# A minibinder against archease

## The starting design and its pose

The starting design was a 73-residue minibinder modelled against the protein archease, with two helices and their connecting loop facing the target.

Target sequence: MKKRFEFLEHTADVYIASYGESLEEAFENAALATFEVMTDLKKIKPKVEETIELDAHDESALLYNWLEEFLIRFETTGNLYSRFKVLNIEETPSGLKLKAKAWGEPYDPEKHPSKVGIKAVTYHRMEIMKKPKSIILRFILDI

Starting binder: MAEILRQFLEIRRTIQSAPGDPEVEPLQRLFRDVRLAVYRFLQSGGAPEEEREAREAIAAFNAGLAEYRRRQQ

On binder helix 1, Phe8 and Arg12 lay against target Ile72, Arg12 formed a salt bridge with target Glu69, and Gln16 met target Asn65. Pro19, in the loop, rested on target His57. Helix 2 ran from Gln28, at target Tyr123, to Leu42, at target Thr76. Along the way, Phe31 covered target Glu68 and Ile72, while Arg32 and Arg35 paired with target Asp142 and Glu75 respectively.

All structures, and all verdicts on whether binding rose, fell or held, were computed rather than measured. Each step made one swap in the current lead, the best binder up to that point.

## Near target Tyr123 and His57

In step 1, introducing Gln28Phe into the binder lowered its predicted affinity. Glutamine had rested against target Tyr123, whereas the phenylalanine variant could not be placed reliably. The site may suit a flexible polar side chain better than a rigid ring. The starting design remained the current lead.

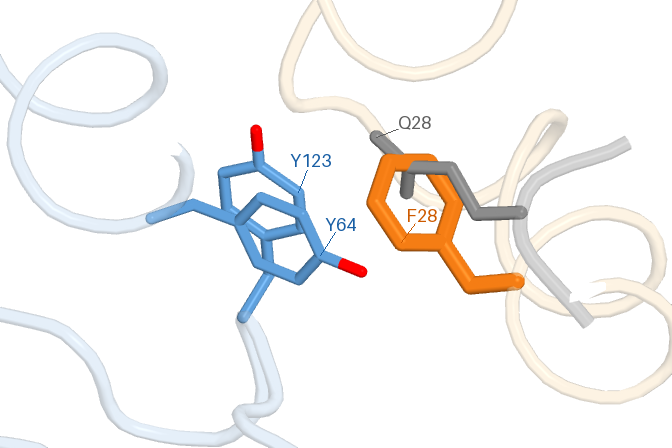
Gln28Phe beside target Tyr64 and Tyr123, with the old side chain gray, the new one orange and target residues blue. Throughout, dashed lines are the polar contacts of just the one model drawn; only those that persist from model to model count as bonds in the text.

Once Ala18Gln was in place in step 2, the binder was predicted to bind about as before. Alanine in this loop position only grazed target His57, and the longer glutamine merely brushed target His57 and Ala61. The swap was not kept.

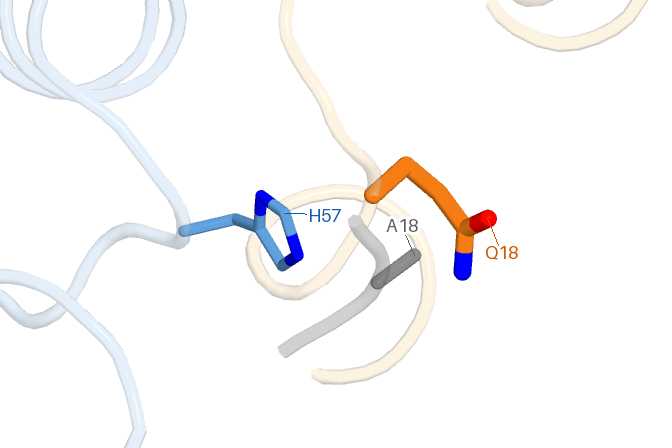
Ala18Gln with target His57.

## Along the target helix

In step 3, the Tyr39Phe variant was predicted to be a stronger binder than the current lead, and replaced it. Tyrosine on helix 2 had leaned on target Glu75, and phenylalanine also reached target Ile72 and Thr76. Losing the hydroxyl plausibly let the ring settle against their nonpolar parts. Elsewhere, binder Ile15 gained contact with target Tyr64, and binder Val24 and Glu25 with target Tyr123, while binder Phe8, Arg12 and Leu42 lost some packing.

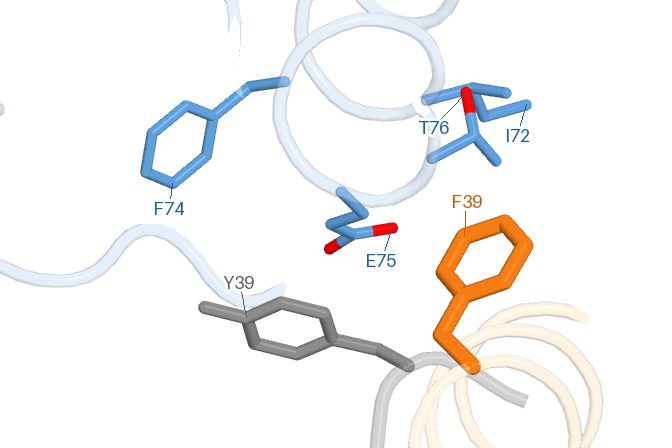
Tyr39Phe among target Ile72, Phe74, Glu75 and Thr76.

In step 4, the computed effect of Arg35His on binding was roughly neutral. Arginine had touched target Ile72, formed a salt bridge with Glu75 and hydrogen-bonded to the backbone of Lys119. Histidine kept only the Ile72 contact. The binder shifted, losing contacts through its Arg12 and Ile15 but gaining others through Pro22 and Glu25 around target Thr122 and Tyr123, which may have compensated. Arg35 stayed.

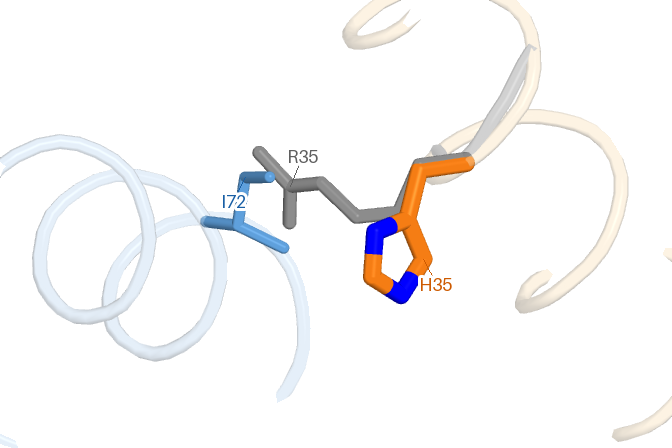
Arg35His beside target Ile72, with the old binder laid onto the new pose.

Introducing Phe31Arg in step 5 sharply lowered the predicted affinity. The ring, in the middle of helix 2, had lain against target Glu68, and with arginine no dependable binding pose emerged. Although an acidic neighbour might seem to invite a positive charge, the flat nonpolar surface probably mattered more. Phe31 was retained.

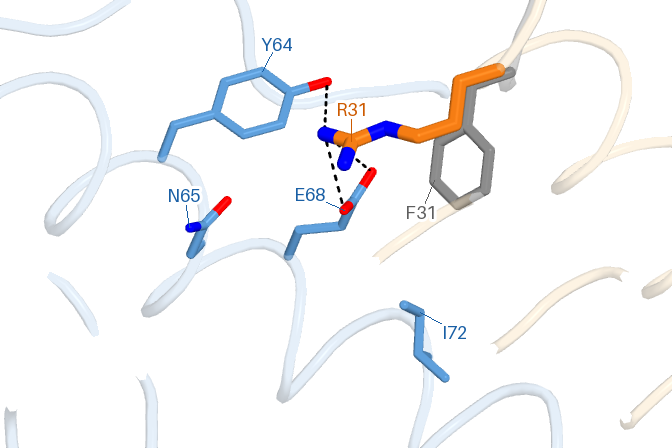
Phe31Arg with target Tyr64, Asn65, Glu68 and Ile72.

## Around target Tyr64

With Pro19Ile in place in step 6, the binder was expected to hold the target more loosely. Proline had sat on target His57, while isoleucine met target Ala61, Tyr64 and Tyr123 in a shifted pose. Binder Leu5 and Phe8 gained contacts, but Ile15 and Val24 lost packing, and the backbone of binder Gly20 lost its hydrogen bond to target Asp58. Proline, whose ring may hold the loop in shape, was kept.

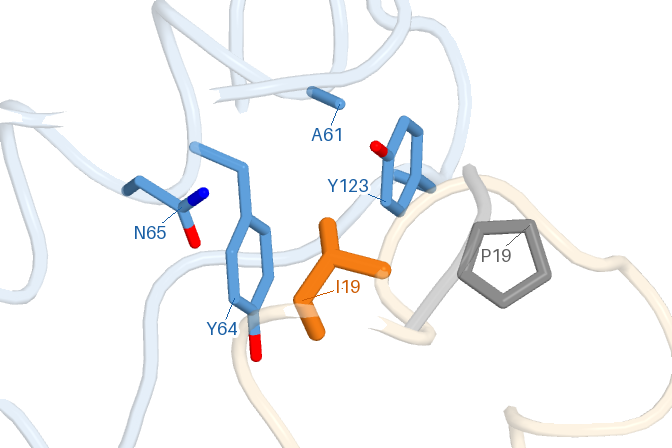
Pro19Ile near target Ala61, Tyr64, Asn65 and Tyr123, with the old binder laid onto the new pose.

Against the current lead, the Arg32Trp variant of step 7 was modelled as an about equally good binder. Arginine had contacted target Lys119 and Ala120 and paired with Asp142. Tryptophan instead hydrogen-bonded to target Tyr64 and lay over Ala120 and Thr122. Binder Arg29 took over the salt bridge, while binder Glu25 lost its hold on target Tyr123 and His124. Gains and losses apparently balanced, and the swap was set aside.

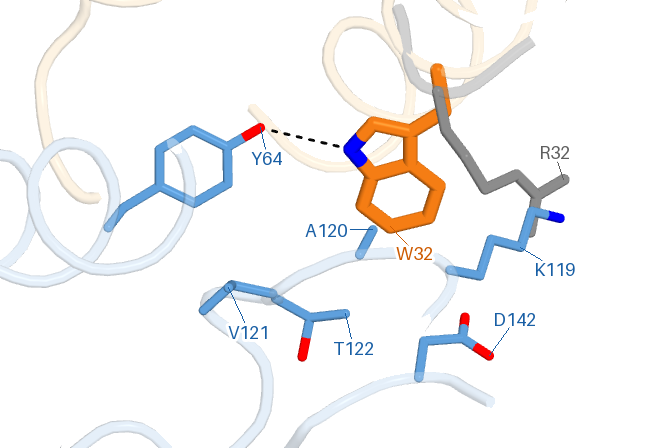
Arg32Trp among target Tyr64, Lys119, Ala120, Thr122 and Asp142.

In step 8, the predicted effect of Ile15Arg on binding was negative. This helix 1 position traded packing against target Tyr64 for a salt bridge with target Glu68. Binder Leu5 and Phe8 gained contacts, but Gln16 left target Asn65 and Pro19 left target His57. The new charge pair seemingly could not repay those losses, so Ile15 stayed.

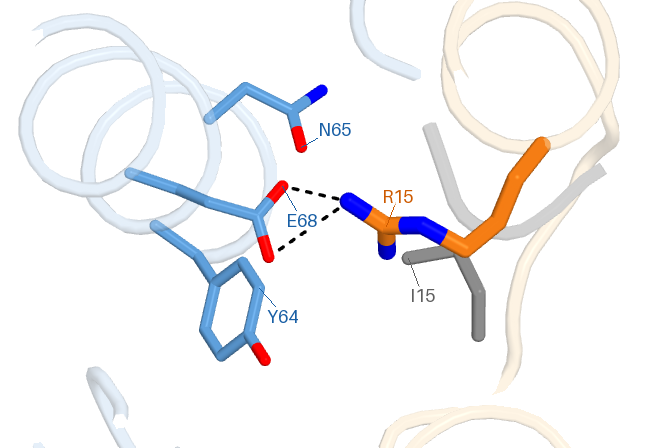
Ile15Arg with target Tyr64, Asn65 and Glu68.

## From target Glu75 to Asn65

Introducing Arg35Glu in step 9 greatly reduced the computed affinity. Arginine had engaged target Ile72, Glu75 and the Lys119 backbone, but the glutamate variant had no trustworthy pose. Since histidine had been tolerated without the salt bridge, repulsion from target Glu75 and nearby acids was a likelier cause than the lost pairing alone. The swap was dropped.

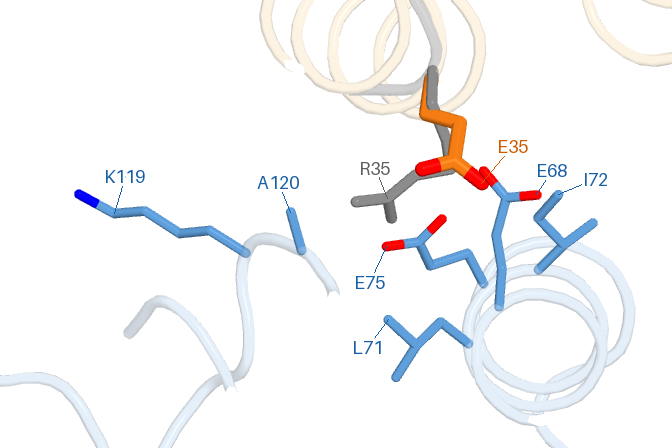
Arg35Glu near target Glu68, Ile72, Glu75 and Lys119, with the variant laid onto the earlier design's pose.

Once Gln43Arg was made in step 10, the binder was predicted to bind more tightly. Glutamine, farther along helix 2, had made no consistent contact. The longer, positive arginine formed a salt bridge with target Glu75, which probably explained the gain, and binder Gln28 also picked up target Thr122. This variant became the current lead.

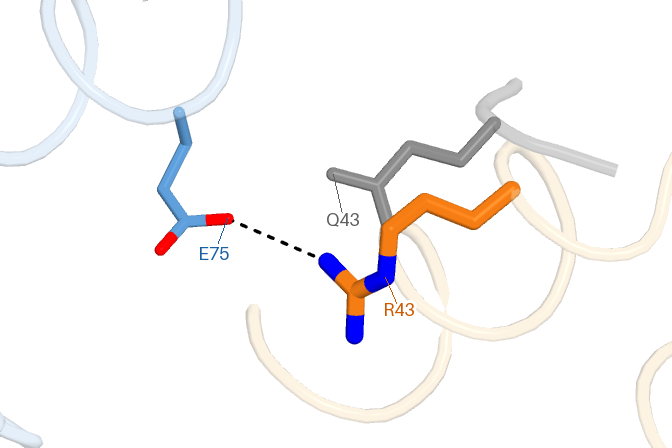
Gln43Arg with target Glu75.

In step 11, the Gln16Gly variant was predicted to be a far weaker binder than the current lead. Glutamine had lain against target Asn65 and hydrogen-bonded to it through its own backbone. Glycine only skimmed target Ala56 and His57 as the binder moved, and binder Arg12 and Ile15 lost contacts, although Pro22 and Glu25 gained some. Glycine removes side-chain packing and may also have loosened helix 1. Gln16 remained.

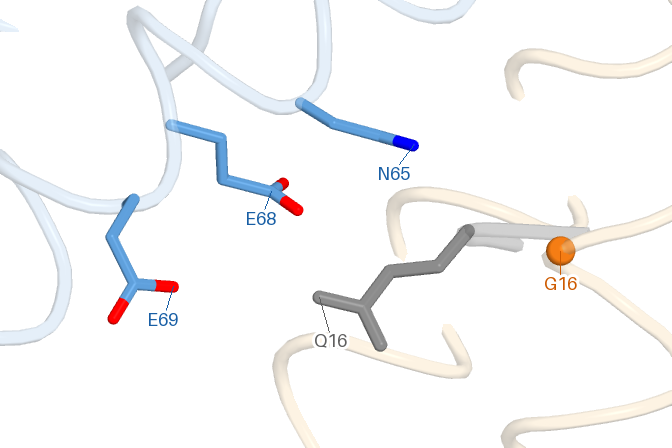
Gln16Gly with target Asn65, Glu68 and Glu69.

## The binder loop and the length of helix 2

In step 12, the computed effect of Asp21Thr on binding was positive, and the swap was carried forward. Both residues made only glancing contact with target Tyr123 from the loop, so the contacts did not explain the gain.

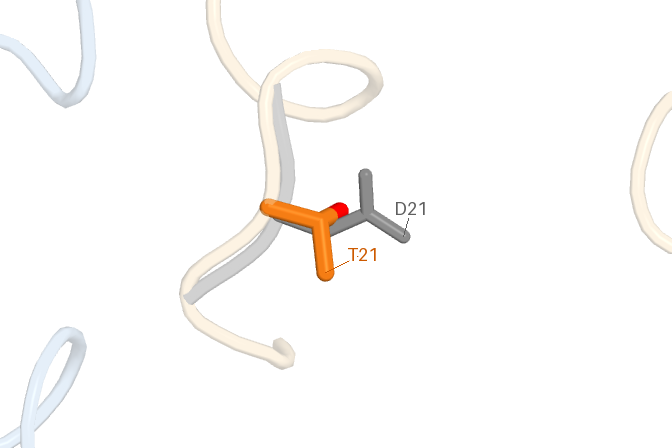
Asp21Thr, with no target residue close enough to be drawn.

Introducing Arg29Tyr in step 13 raised the predicted affinity. Arginine at this helix 2 position had no lasting partner in the current lead, whereas tyrosine settled against target Thr122. Its broad ring probably extended the packing over that target loop. The swap was kept.

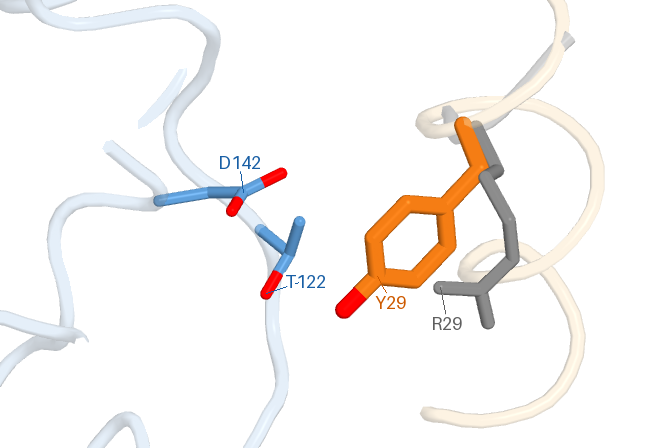
Arg29Tyr with target Thr122 and Asp142.

With Arg32Lys in place in step 14, the binder was expected to bind much as before. Lysine preserved the packing against target Lys119 and Ala120 but lost the salt bridge to target Asp142, suggesting that this pairing contributed little. The current lead kept its arginine.

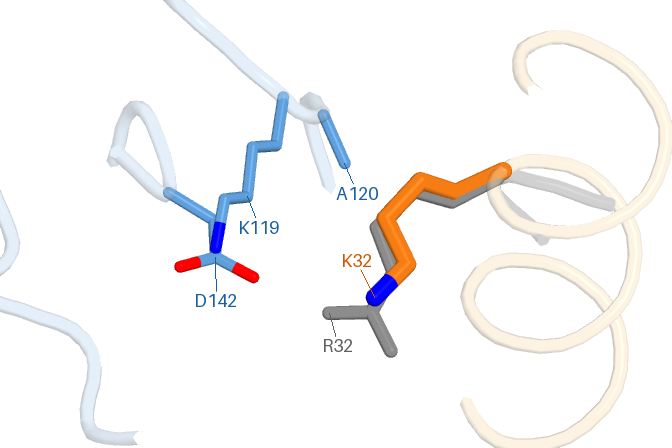
Arg32Lys with target Lys119, Ala120 and Asp142.

In step 15, the Leu42Gln variant was modelled as binding about as well as the current lead. Leucine had left target Thr76 in step 3, and neither side chain now touched the target consistently, which probably accounted for the tolerance. Binder Phe31 regained contact with target Ile72, but the swap was not taken up.

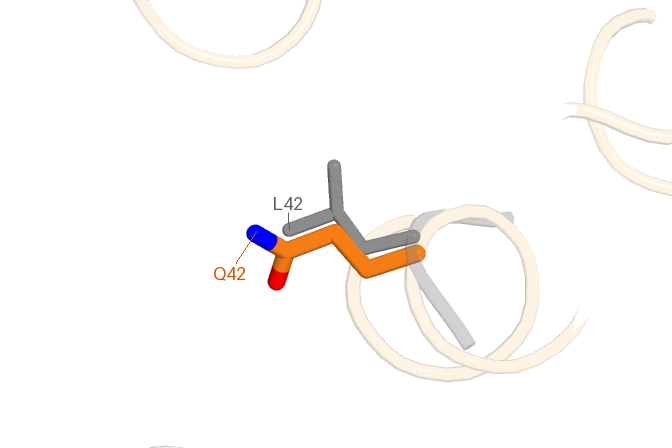
Leu42Gln, with no target residue near enough to be shown.

In step 16, the predicted effect of Glu25Lys on binding was negative. Glutamate, early in helix 2, had rested against target Tyr123 and His124 and hydrogen-bonded to the His124 backbone. Lysine still touched and hydrogen-bonded to target His124, but lost the backbone bond and the Tyr123 contact. A hydrogen-bond acceptor seemed better suited here, and Glu25 stayed.

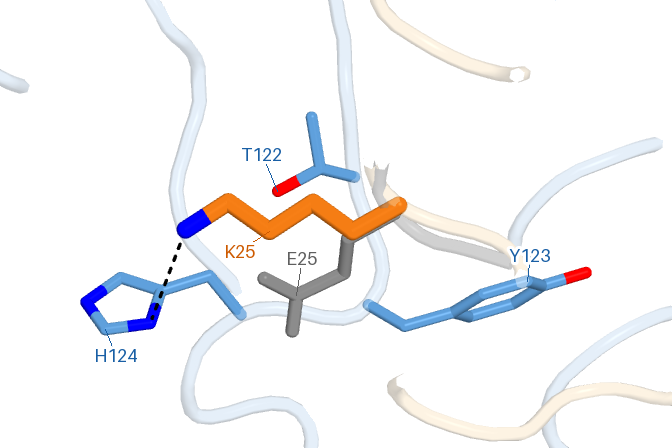
Glu25Lys with target Thr122, Tyr123 and His124.

## The whole interface

The best design was the variant from step 13, carrying Asp21Thr, Arg29Tyr, Tyr39Phe and Gln43Arg. It was predicted to bind far better than the start, and its pose was modelled with confidence.

Final binder: MAEILRQFLEIRRTIQSAPGTPEVEPLQYLFRDVRLAVFRFLRSGGAPEEEREAREAIAAFNAGLAEYRRRQQ

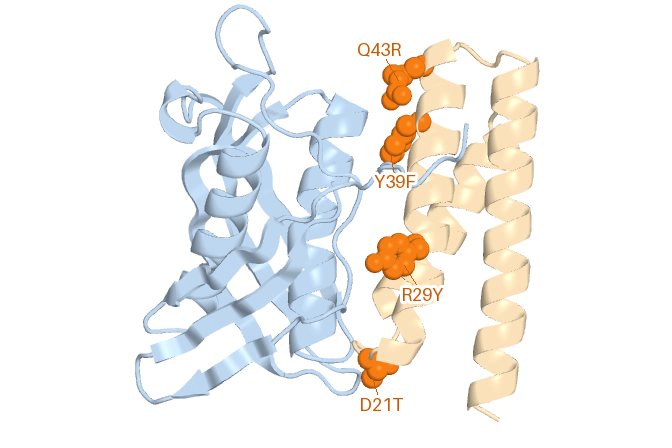
The final complex, with the target pale blue, the binder pale orange and side chains that differ from the start as orange spheres.

Along the target helix from Tyr64 to Thr76, the predictions favored nonpolar packing from binder Ile15, Phe31 and Phe39, with Gln16 against target Asn65. Binder Arg12 and Arg35 complemented target Glu69 and Glu75, though histidine could stand in at position 35. Arg43 also helped, but its salt bridge was not among the final model's contacts.

At the target loops, the predictions favored binder Pro19 against target His57, and polar Glu25 and Gln28 plus aromatic Tyr29 along target Thr122 to His124. Binder Thr21 was preferred for unclear reasons, and positions 18, 32 and 42 tolerated the swaps tried. The binder changes they argued against most strongly were glycine at 16, arginine at 31 and an acid at 35, followed by a positive charge at 15 or 25, isoleucine at 19 and phenylalanine at 28.